Replacements in a minibinder against an acyl-CoA thioesterase

The target is an acyl-CoA thioesterase from Bdellovibrionales.

Target sequence: MSRVFETQITIKFRDADPAQIMYFGNLFSFAHDCFEEFIVAAGYAWKEWFRKGDYMIPIRHAESDFLSPFRPGETYDVSVTVAQIRDTSFQMKYVFSKEGRRHGVVTMVHAVLDSATMQKTPVPRELRDRLTPYVEASA

Starting binder: HHHHSGEVRVTVIEKDGEVQAVIIATDFMLEMPELGKGGKAAMWFIPLVDGKLSREDFRELAESARKFFDDPEVVEEVVRALRSLVQ

Structure prediction before any mutation:
């Protein structure tokens, strides 16, 4: 049984161009804000997440697909799931919607690196266990 | 001929003066927002060995860009940025 973390974002005027449509790059920032909420919902305390001596968890790759405009002053629903967990990385998925319309889809691949060597290292067991409930059902 | 320097950005990551990785990002604005046209954006974090991208990694990343983007001009800009790292 797969869980979905649900949250919302509100577009501010500073996030939009003069035509009042959100810049493409801002969607990655909103997805990352949702990720921060997600890790708390998944059971992390902030001190556990920022235990940097062991790991770095940078975003290795991100893709966004803008399907409908985002407008300032409006609030969008965000569904957060884990698309997959690999040996040394995991992929997050964010679906932005409003009133039944999908406005955007963002995916982010997080690599897990040893802080000292910068080499790939397995996703820590505690992180894997907290992500697993949110893994999307496989096709 | 138009130069779209703002469509693909390269950010260099250094440690102790030595290049460790680069970030390549595409940054596209919706040109006709009132029509609700879609768009695509992507970002790659690329670890480098001795400041260089291997030919094998270049091929894989270039193929990924070709599969994701529909616009051949965008693909060429991404590939050009990747190729500059191979040396």
């Amino acid at each position: 049984m797969s869980r979905v973390f649900e949250t919302q974002i509100t577009i501010k005027f500073r996030d939009a161009d003069p035509a009042q449509i959100m810049y493409f790059g801002n969607l990655f920032s909103f997805a990352h804000d949702c990720f921060e909420e997600f890790i708390v919902a998944a059971g992390y305390a902030w001190k556990e997440w920022f235990r940097k001596g062991d790991y770095m968890i940078p975003i290795r790759h991100a893709e966004s697909d803008f399907l409908s405009p985002f407008r300032p002053g409006e609030t969008y629903d965000v569904s957060v799931t884990v698309a997959q967990i690999r040996d040394t990385s995991f992929q997050m998925k964010y679906v932005f919607s409003k009133e039944g319309r999908r406005h955007g889809v963002v995916t982010m691949v997080h690599a897990v690196l040893d802080s000292a060597t910068m080499q790939k290292t397995p996703v820590p067991r505690e992180l894997r266990d907290r992500l697993t409930p949110y893994v999307e059902a496989s096709a | 001929h138009h130069h779209h320097s703002g469509e693909v950005r390269v950010t260099v990551i250094e440690k102790d003066g030595e290049v460790q990785a680069v970030i390549i990002a595409t940054d596209f604005m919706l040109e006709m927002p009132e029509l609700g046209k879609g768009g695509k954006a992507a970002m790659w974090f690329i670890p480098l060995v001795d400041g260089k991208l291997s030919r094998e990694d270049f091929r894989e990343l270039a193929e990924s860009a070709r599969k994701f983007f529909d616009d051949p001009e965008v693909v060429e800009e991404v590939v050009r940025a990747l190729r500059s790292l191979v040396q």

Every structure and outcome here is a computer prediction, not a laboratory measurement.

The first step makes S54→P in a binder loop, where the serine has no lasting target contact. Is it predicted to bind more strongly than the working design, at present the starting binder?

Result: No, about as strongly. Proline also stays clear of the target, and the replacement is set aside.

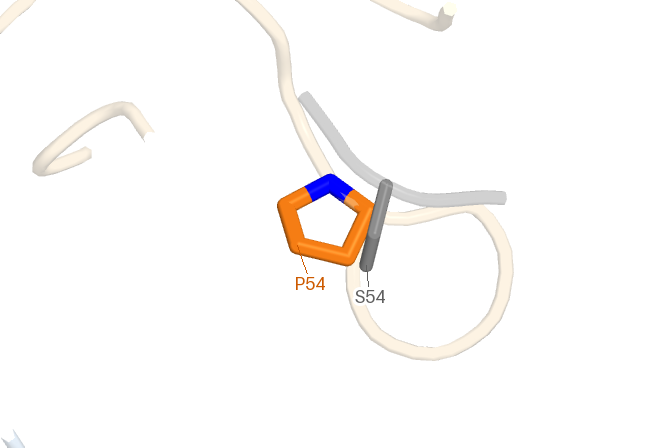
S54→P, with the two binders overlaid and no target residue nearby; close-ups show old side chains gray, new ones orange and target residues blue. Only one of the repeated predictions is pictured each time, with dashes for its possible hydrogen bonds; the description keeps to bonds found in a majority of the models.

Binder G39, in strand 3, makes a backbone hydrogen bond with target F66. Should G39→V bind worse than the working design?

Result: Yes, it is predicted to bind worse, and cannot be placed reliably on the target. A branched side chain may crowd the paired backbones.

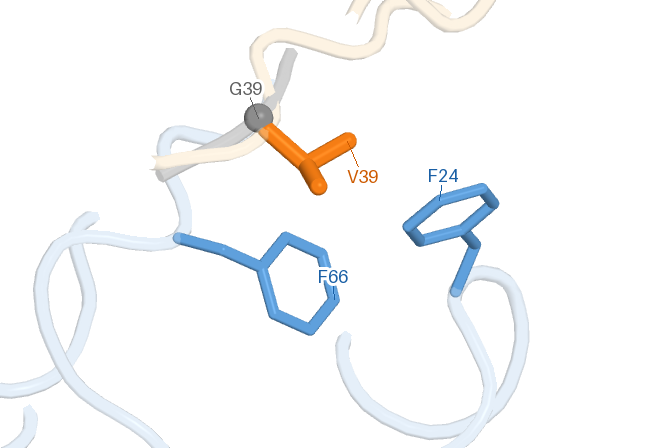
G39→V with target F24 and F66.

G39→M replaces the same glycine, paired with target F66, with a longer, flexible residue. Would it give a better binder?

Result: No, a worse one is predicted, again with uncertain placement. Since both shapes fare badly, the site probably has little room for a side chain.

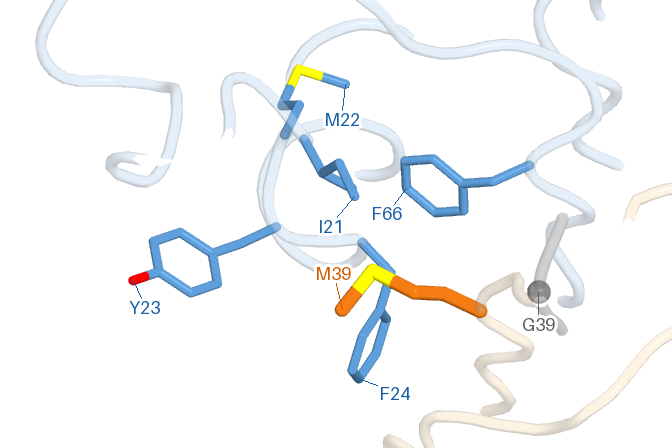
G39→M with target I21, M22, Y23, F24 and F66.

A41→M/W44→V/F45→M alters strand 3. Binder A41 touches target F28 and pairs backbones with target S64, W44 rests against and hydrogen-bonds to target H61, and F45 lies against target R60 and pairs with its backbone. Will the binder engage more strongly?

Result: No, less strongly, by prediction, and no dependable complex emerges. Crowding at 41 or the loss of either aromatic side chain could be responsible.

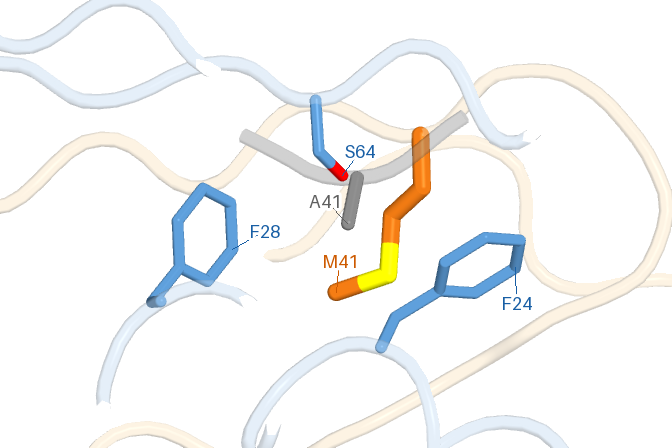
A41→M with target F24, F28 and S64.

Binder A42, in strand 3, only grazes target F28, H61, A62 and E63. Should A42→R bind worse?

Result: Yes, the prediction is worse, with no trustworthy position on the target. Arginine might seem a match for target E63, but it is probably too large here.

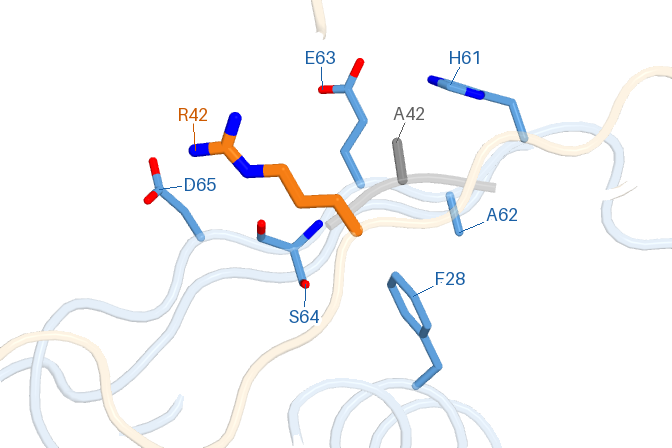
A42→R, overlaid on the earlier pose, with target F28 and H61 through D65.

In F28→Y/K40→I/A42→V, the binder's own F28, in strand 2, brushes target F24. Binder K40 lies along target D65 and forms a salt bridge with it, while A42 lightly touches target F28 and H61 through E63. Would this give a better binder?

Result: No, a worse binder is expected, and its placement is unresolved. Isoleucine cannot form the salt bridge and valine adds bulk, but their effects cannot be separated.

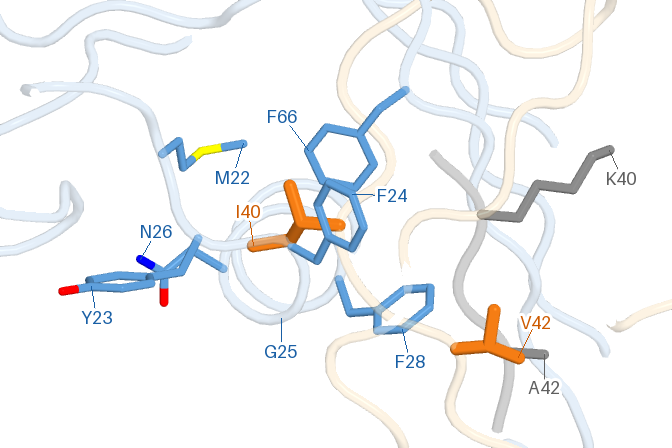
K40→I and A42→V, overlaid on the earlier pose, with target residues including F24, F28 and F66.

Next is L30→Q/A42→F/F45→I. Binder L30, in strand 2, leans on target F24, A42 skims target F28 and H61 through E63, and F45 meets target R60 by side chain and backbone. Will binding strengthen?

Result: No, it is predicted to weaken, with no reliable arrangement. Lost hydrophobic contact and crowding at 42 are both plausible causes.

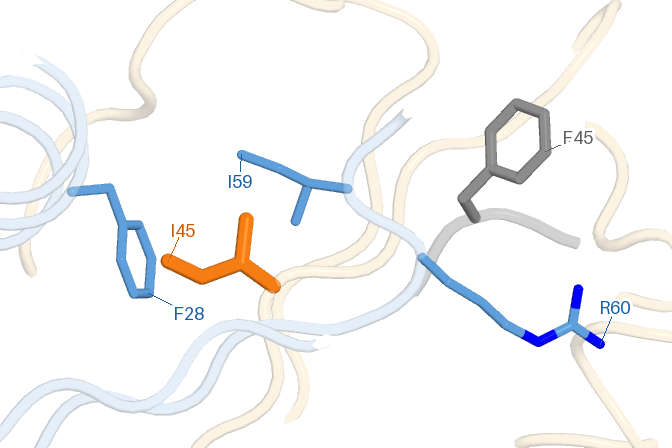
F45→I, overlaid on the earlier pose, with target F28, I59 and R60.

T26→V/F28→V/L35→D changes two residues of strand 2 and one of strand 3. Binder F28 grazes target F24, while T26 and L35 have no persistent target contact. Should this variant bind worse?

Result: No, it is predicted to bind far better and becomes the working design. The binder shifts on the target, with neither valine in steady contact and D35 just brushing target P69. These contacts do not explain the gain. Valine suits strands, so the sheet may sit better, but no single replacement can be credited.

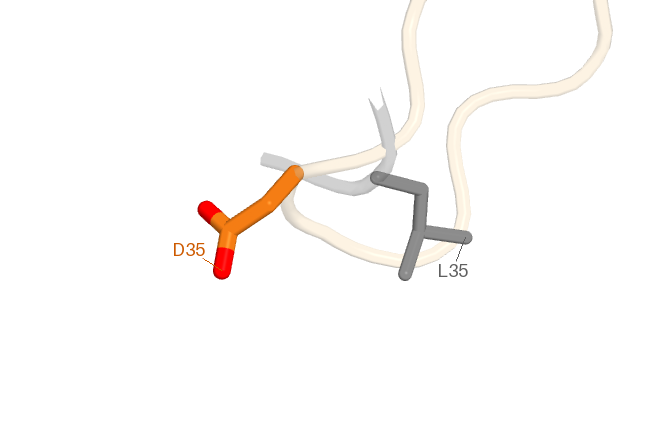
L35→D, with no target residue close enough to draw.

In M43→R/S54→P/S64→Q, binder M43 of strand 3 hydrogen-bonds through its backbone to target H61 and A62. Binder S54 has no steady contact, and binder S64, in helix 1, lightly touches target H61 and E63. Would this give a better binder?

Result: Yes, a better one is predicted, and all three replacements are carried forward. R43 keeps both bonds and adds contact with target F28, while P54 and Q64 make much the same contacts as their predecessors. Arginine's long chain and flat, charged tip suit an aromatic neighbor, a possible explanation that this step does not isolate.

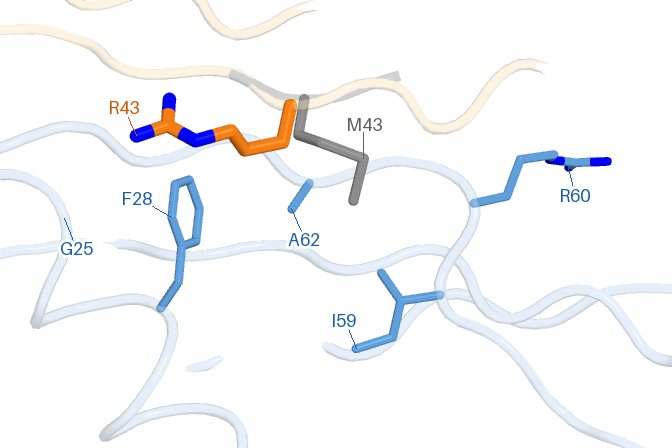
M43→R with target G25, F28, I59, R60 and A62.

A42→F now comes alone, replacing the binder alanine that grazes target F28 and H61 through E63. Will the binder engage more strongly?

Result: No, far less strongly in the prediction, and it cannot be positioned with confidence. The ring probably does not fit beside the paired strands.

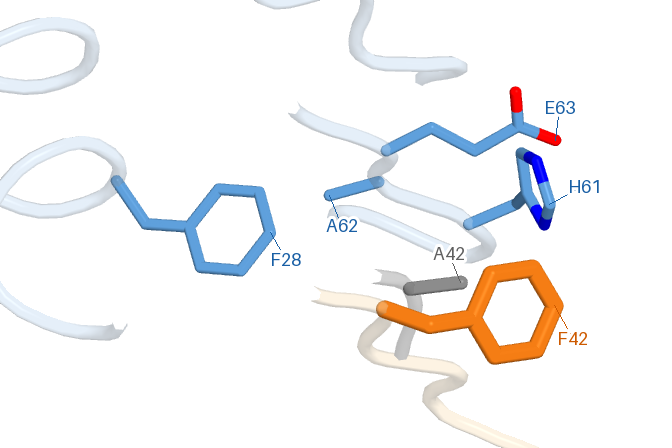
A42→F with target F28, H61, A62 and E63.

A42→N puts a polar residue at that same site, in light contact with target F28 and H61 through E63. Should it bind worse?

Result: Yes, far worse by prediction. N42 presses against target H61 and hydrogen-bonds to it, but binder R43 loses its backbone bond to that histidine. Even modest extra bulk seems to disturb the pairing, so a new hydrogen bond need not be a gain.

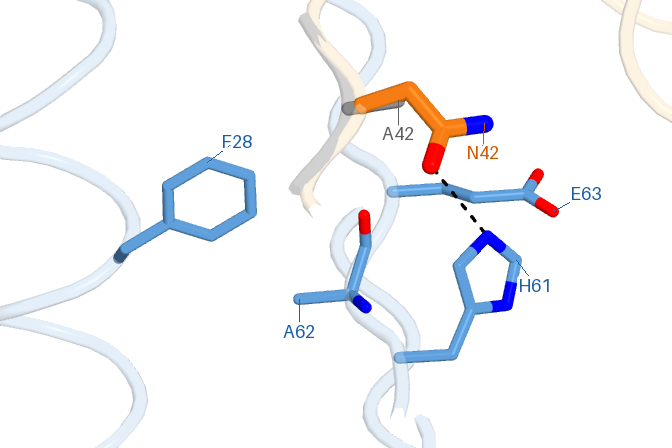
A42→N with target F28, H61, A62 and E63.

The next step is D27→F/G39→Y/A41→N. Binder D27, in strand 2, sits against target F24, and G39 pairs with target F66. Binder A41 nestles against target F24 and F28 while pairing with target S64. Would this give a better binder?

Result: No, a far worse one is predicted, without a dependable complex. Tyrosine may crowd position 39, and polar asparagine seems ill suited to two aromatic rings, though the blame cannot be divided.

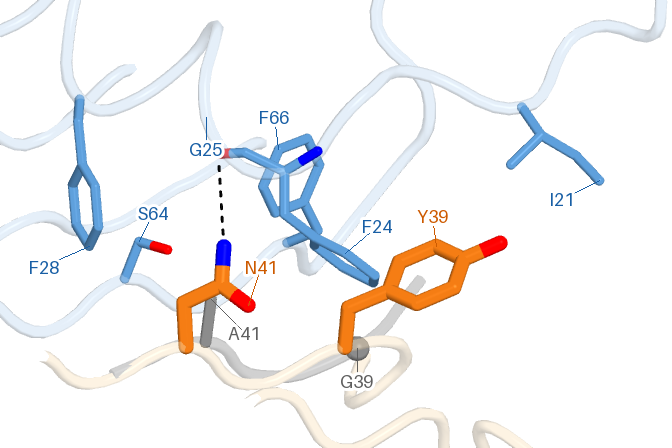
A41→N and G39→Y with target I21, F24, G25, F28, S64 and F66.

Binder L61, in helix 1, makes no lasting target contact. Will L61→V let the binder engage more strongly?

Result: Yes, stronger binding is predicted, and V61 joins the working design. Valine has no steady contact either, but binder D57 gains a salt bridge with target R60 and binder Q64 settles against target H61. The smaller side chain may let the helix sit closer.

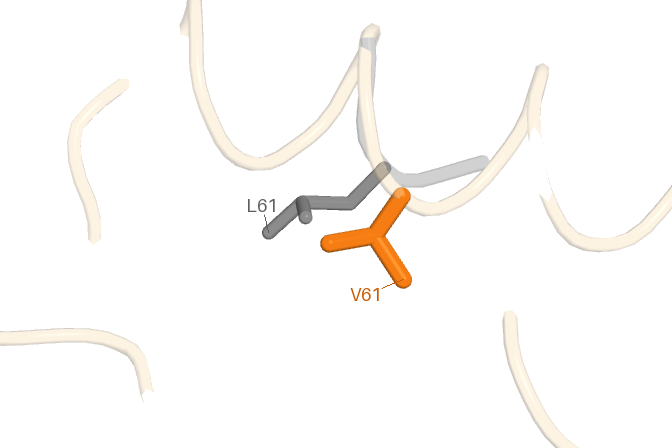
L61→V, with no target residue close enough to draw.

Binder K37, in strand 3, brushes target A19, Q20 and F66. Should K37→R bind worse?

Result: No, it is expected to bind about the same, and is not kept. Arginine only grazes target I21, so this appears to trade one marginal contact for another.

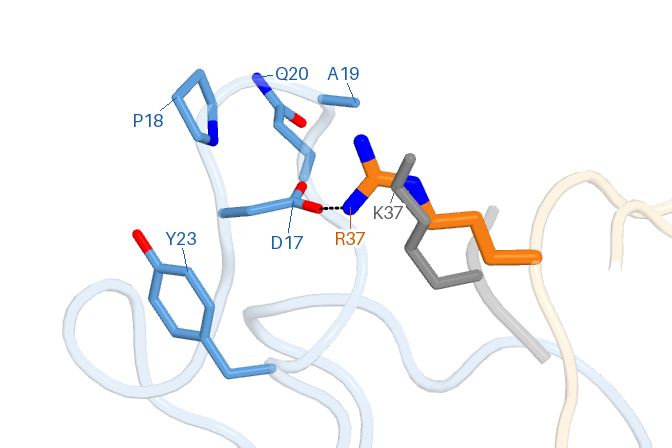
K37→R with target D17, P18, A19, Q20 and Y23.

In V28→Y/E60→R/F68→T, binder V28 lightly touches target F24. In helix 1, binder E60 forms a salt bridge with target R60, and F68 covers target E63, S64 and D65. Would this give a better binder?

Result: No, the prediction is a worse binder. Y28 still only grazes target F24, and T68 reaches just target E63, touching and hydrogen-bonding to it. Both salt bridges to target R60 disappear, and binder K40 no longer lies against target D65. Charge repulsion and reduced coverage could each contribute.

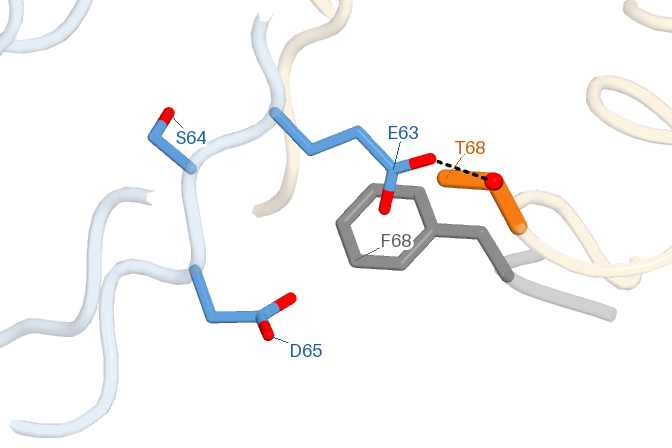
F68→T with target E63, S64 and D65.

F68→Y adds a hydroxyl to the binder ring covering target E63, S64 and D65. Will the binder engage more strongly?

Result: No, about as strongly by prediction, so F68 stays. Tyrosine touches target E63 and D65 and hydrogen-bonds to D65 and the backbone of target S64. However, binder K40 loses its contact and salt bridge with D65, so gains and losses probably cancel.

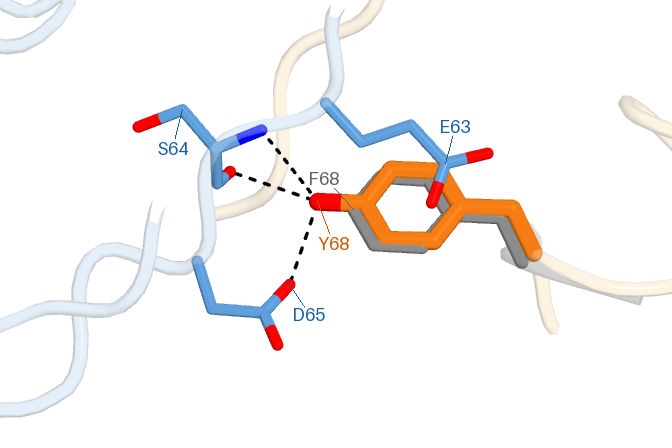
F68→Y with target E63, S64 and D65.

Binder R43 rests on target F28 and hydrogen-bonds through its backbone to target H61 and A62. Should R43→A bind worse?

Result: Yes, it is predicted to be worse. Both backbone bonds survive, but the contact with target F28 goes, as does that between binder F68 and target S64. This suggests that the arginine side chain itself contributes.

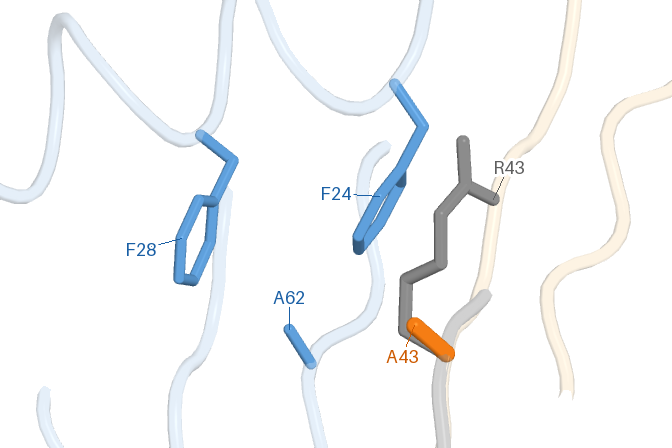
R43→A with target F24, F28 and A62.

Binder D35, in strand 3, has no steady target contact in the working design. Would D35→G give a better binder?

Result: No, an equivalent one is predicted, and D35 stays. Glycine brushes target P69, and binder M32 gains contact with target F66 and L67, without evident benefit. The aspartate therefore seems dispensable.

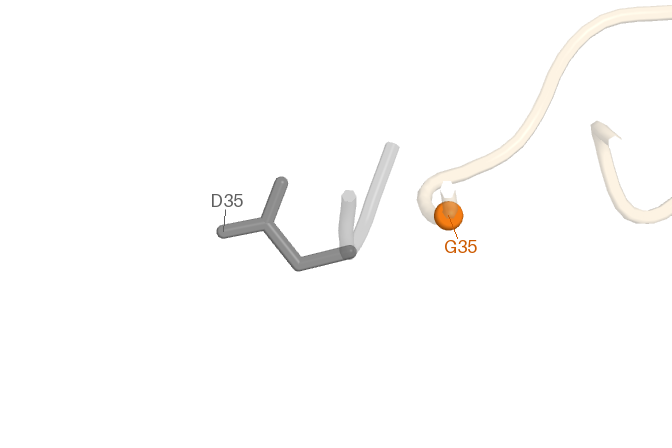
D35→G, with the two binders overlaid and no target residue close enough to draw.

D35→E/G36→N/W44→I changes strand 3. Binder D35 and G36 have no lasting target contact, while W44 lies against target H61 and hydrogen-bonds to it. Will the binder engage more strongly?

Result: No, far less strongly in the prediction. E35 and N36 stay out of steady contact, and I44 touches target H61 without the hydrogen bond. Binder R43 loses its backbone bond to H61, A41 its contact with target F24, and K40 its packing against target D65. Losing tryptophan is a plausible cause, but replacing the flexible glycine may also distort the strand.

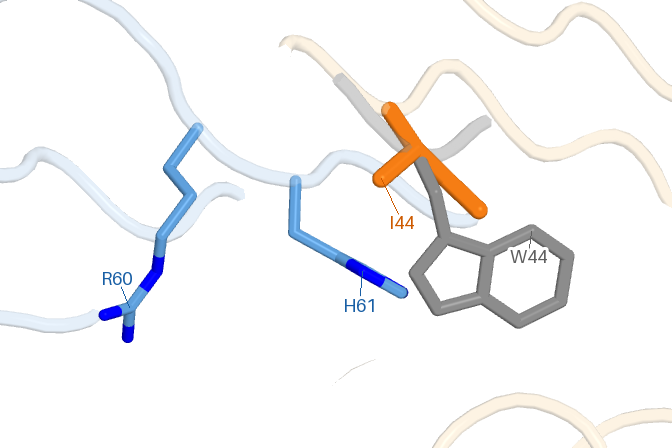
W44→I with target R60 and H61.

The best design overall carries T26→V/F28→V/L35→D/M43→R/S54→P/L61→V/S64→Q. It is predicted to bind far better than the starting binder, with a confidently modelled interface.

Final binder: HHHHSGEVRVTVIEKDGEVQAVIIAVDVMLEMPEDGKGGKAARWFIPLVDGKLPREDFREVAEQARKFFDDPEVVEEVVRALRSLVQ

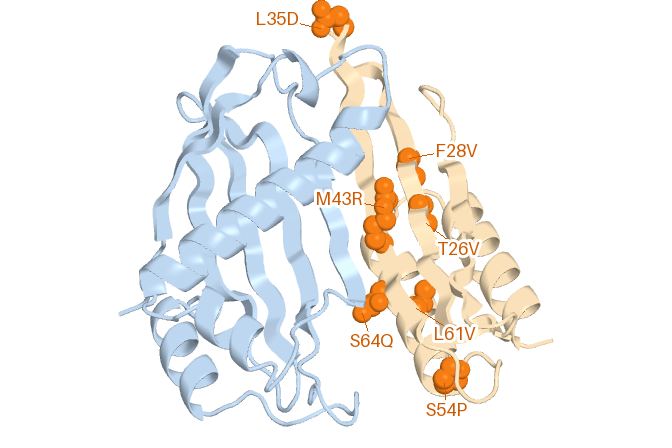
The final complex, with the target pale blue, the binder pale orange and side chains that differ from the start as orange spheres.

For this target, the predictions favor a binder strand paired with the target strand from R60 to F66, through the backbones of binder G39, A41, R43 and F45. They favor glycine at 39, alanine at 42 and probably alanine at 41, beside target F24 and F28. Longer side chains suit other strand positions: lysine at 40 for target D65, arginine at 43 for target F28, and tryptophan at 44 for target H61, although 40 and 44 change only in combinations.

Around that strand, binder D27 and M29 lie against target F24, with D27 also reaching target I21. The helix supplies acidic D57 and E60 for target R60, Q64 against target H61, and an aromatic ring at 68, phenylalanine or tyrosine, over target E63 through D65. Positions without direct contact matter too, as valine at binder 61 shows.

The predictions argue against enlarging binder 39 or 42, trimming 43 to alanine, and adding a side-chain hydrogen bond at the cost of a backbone one. More tentatively, they also disfavor a positive charge facing target R60.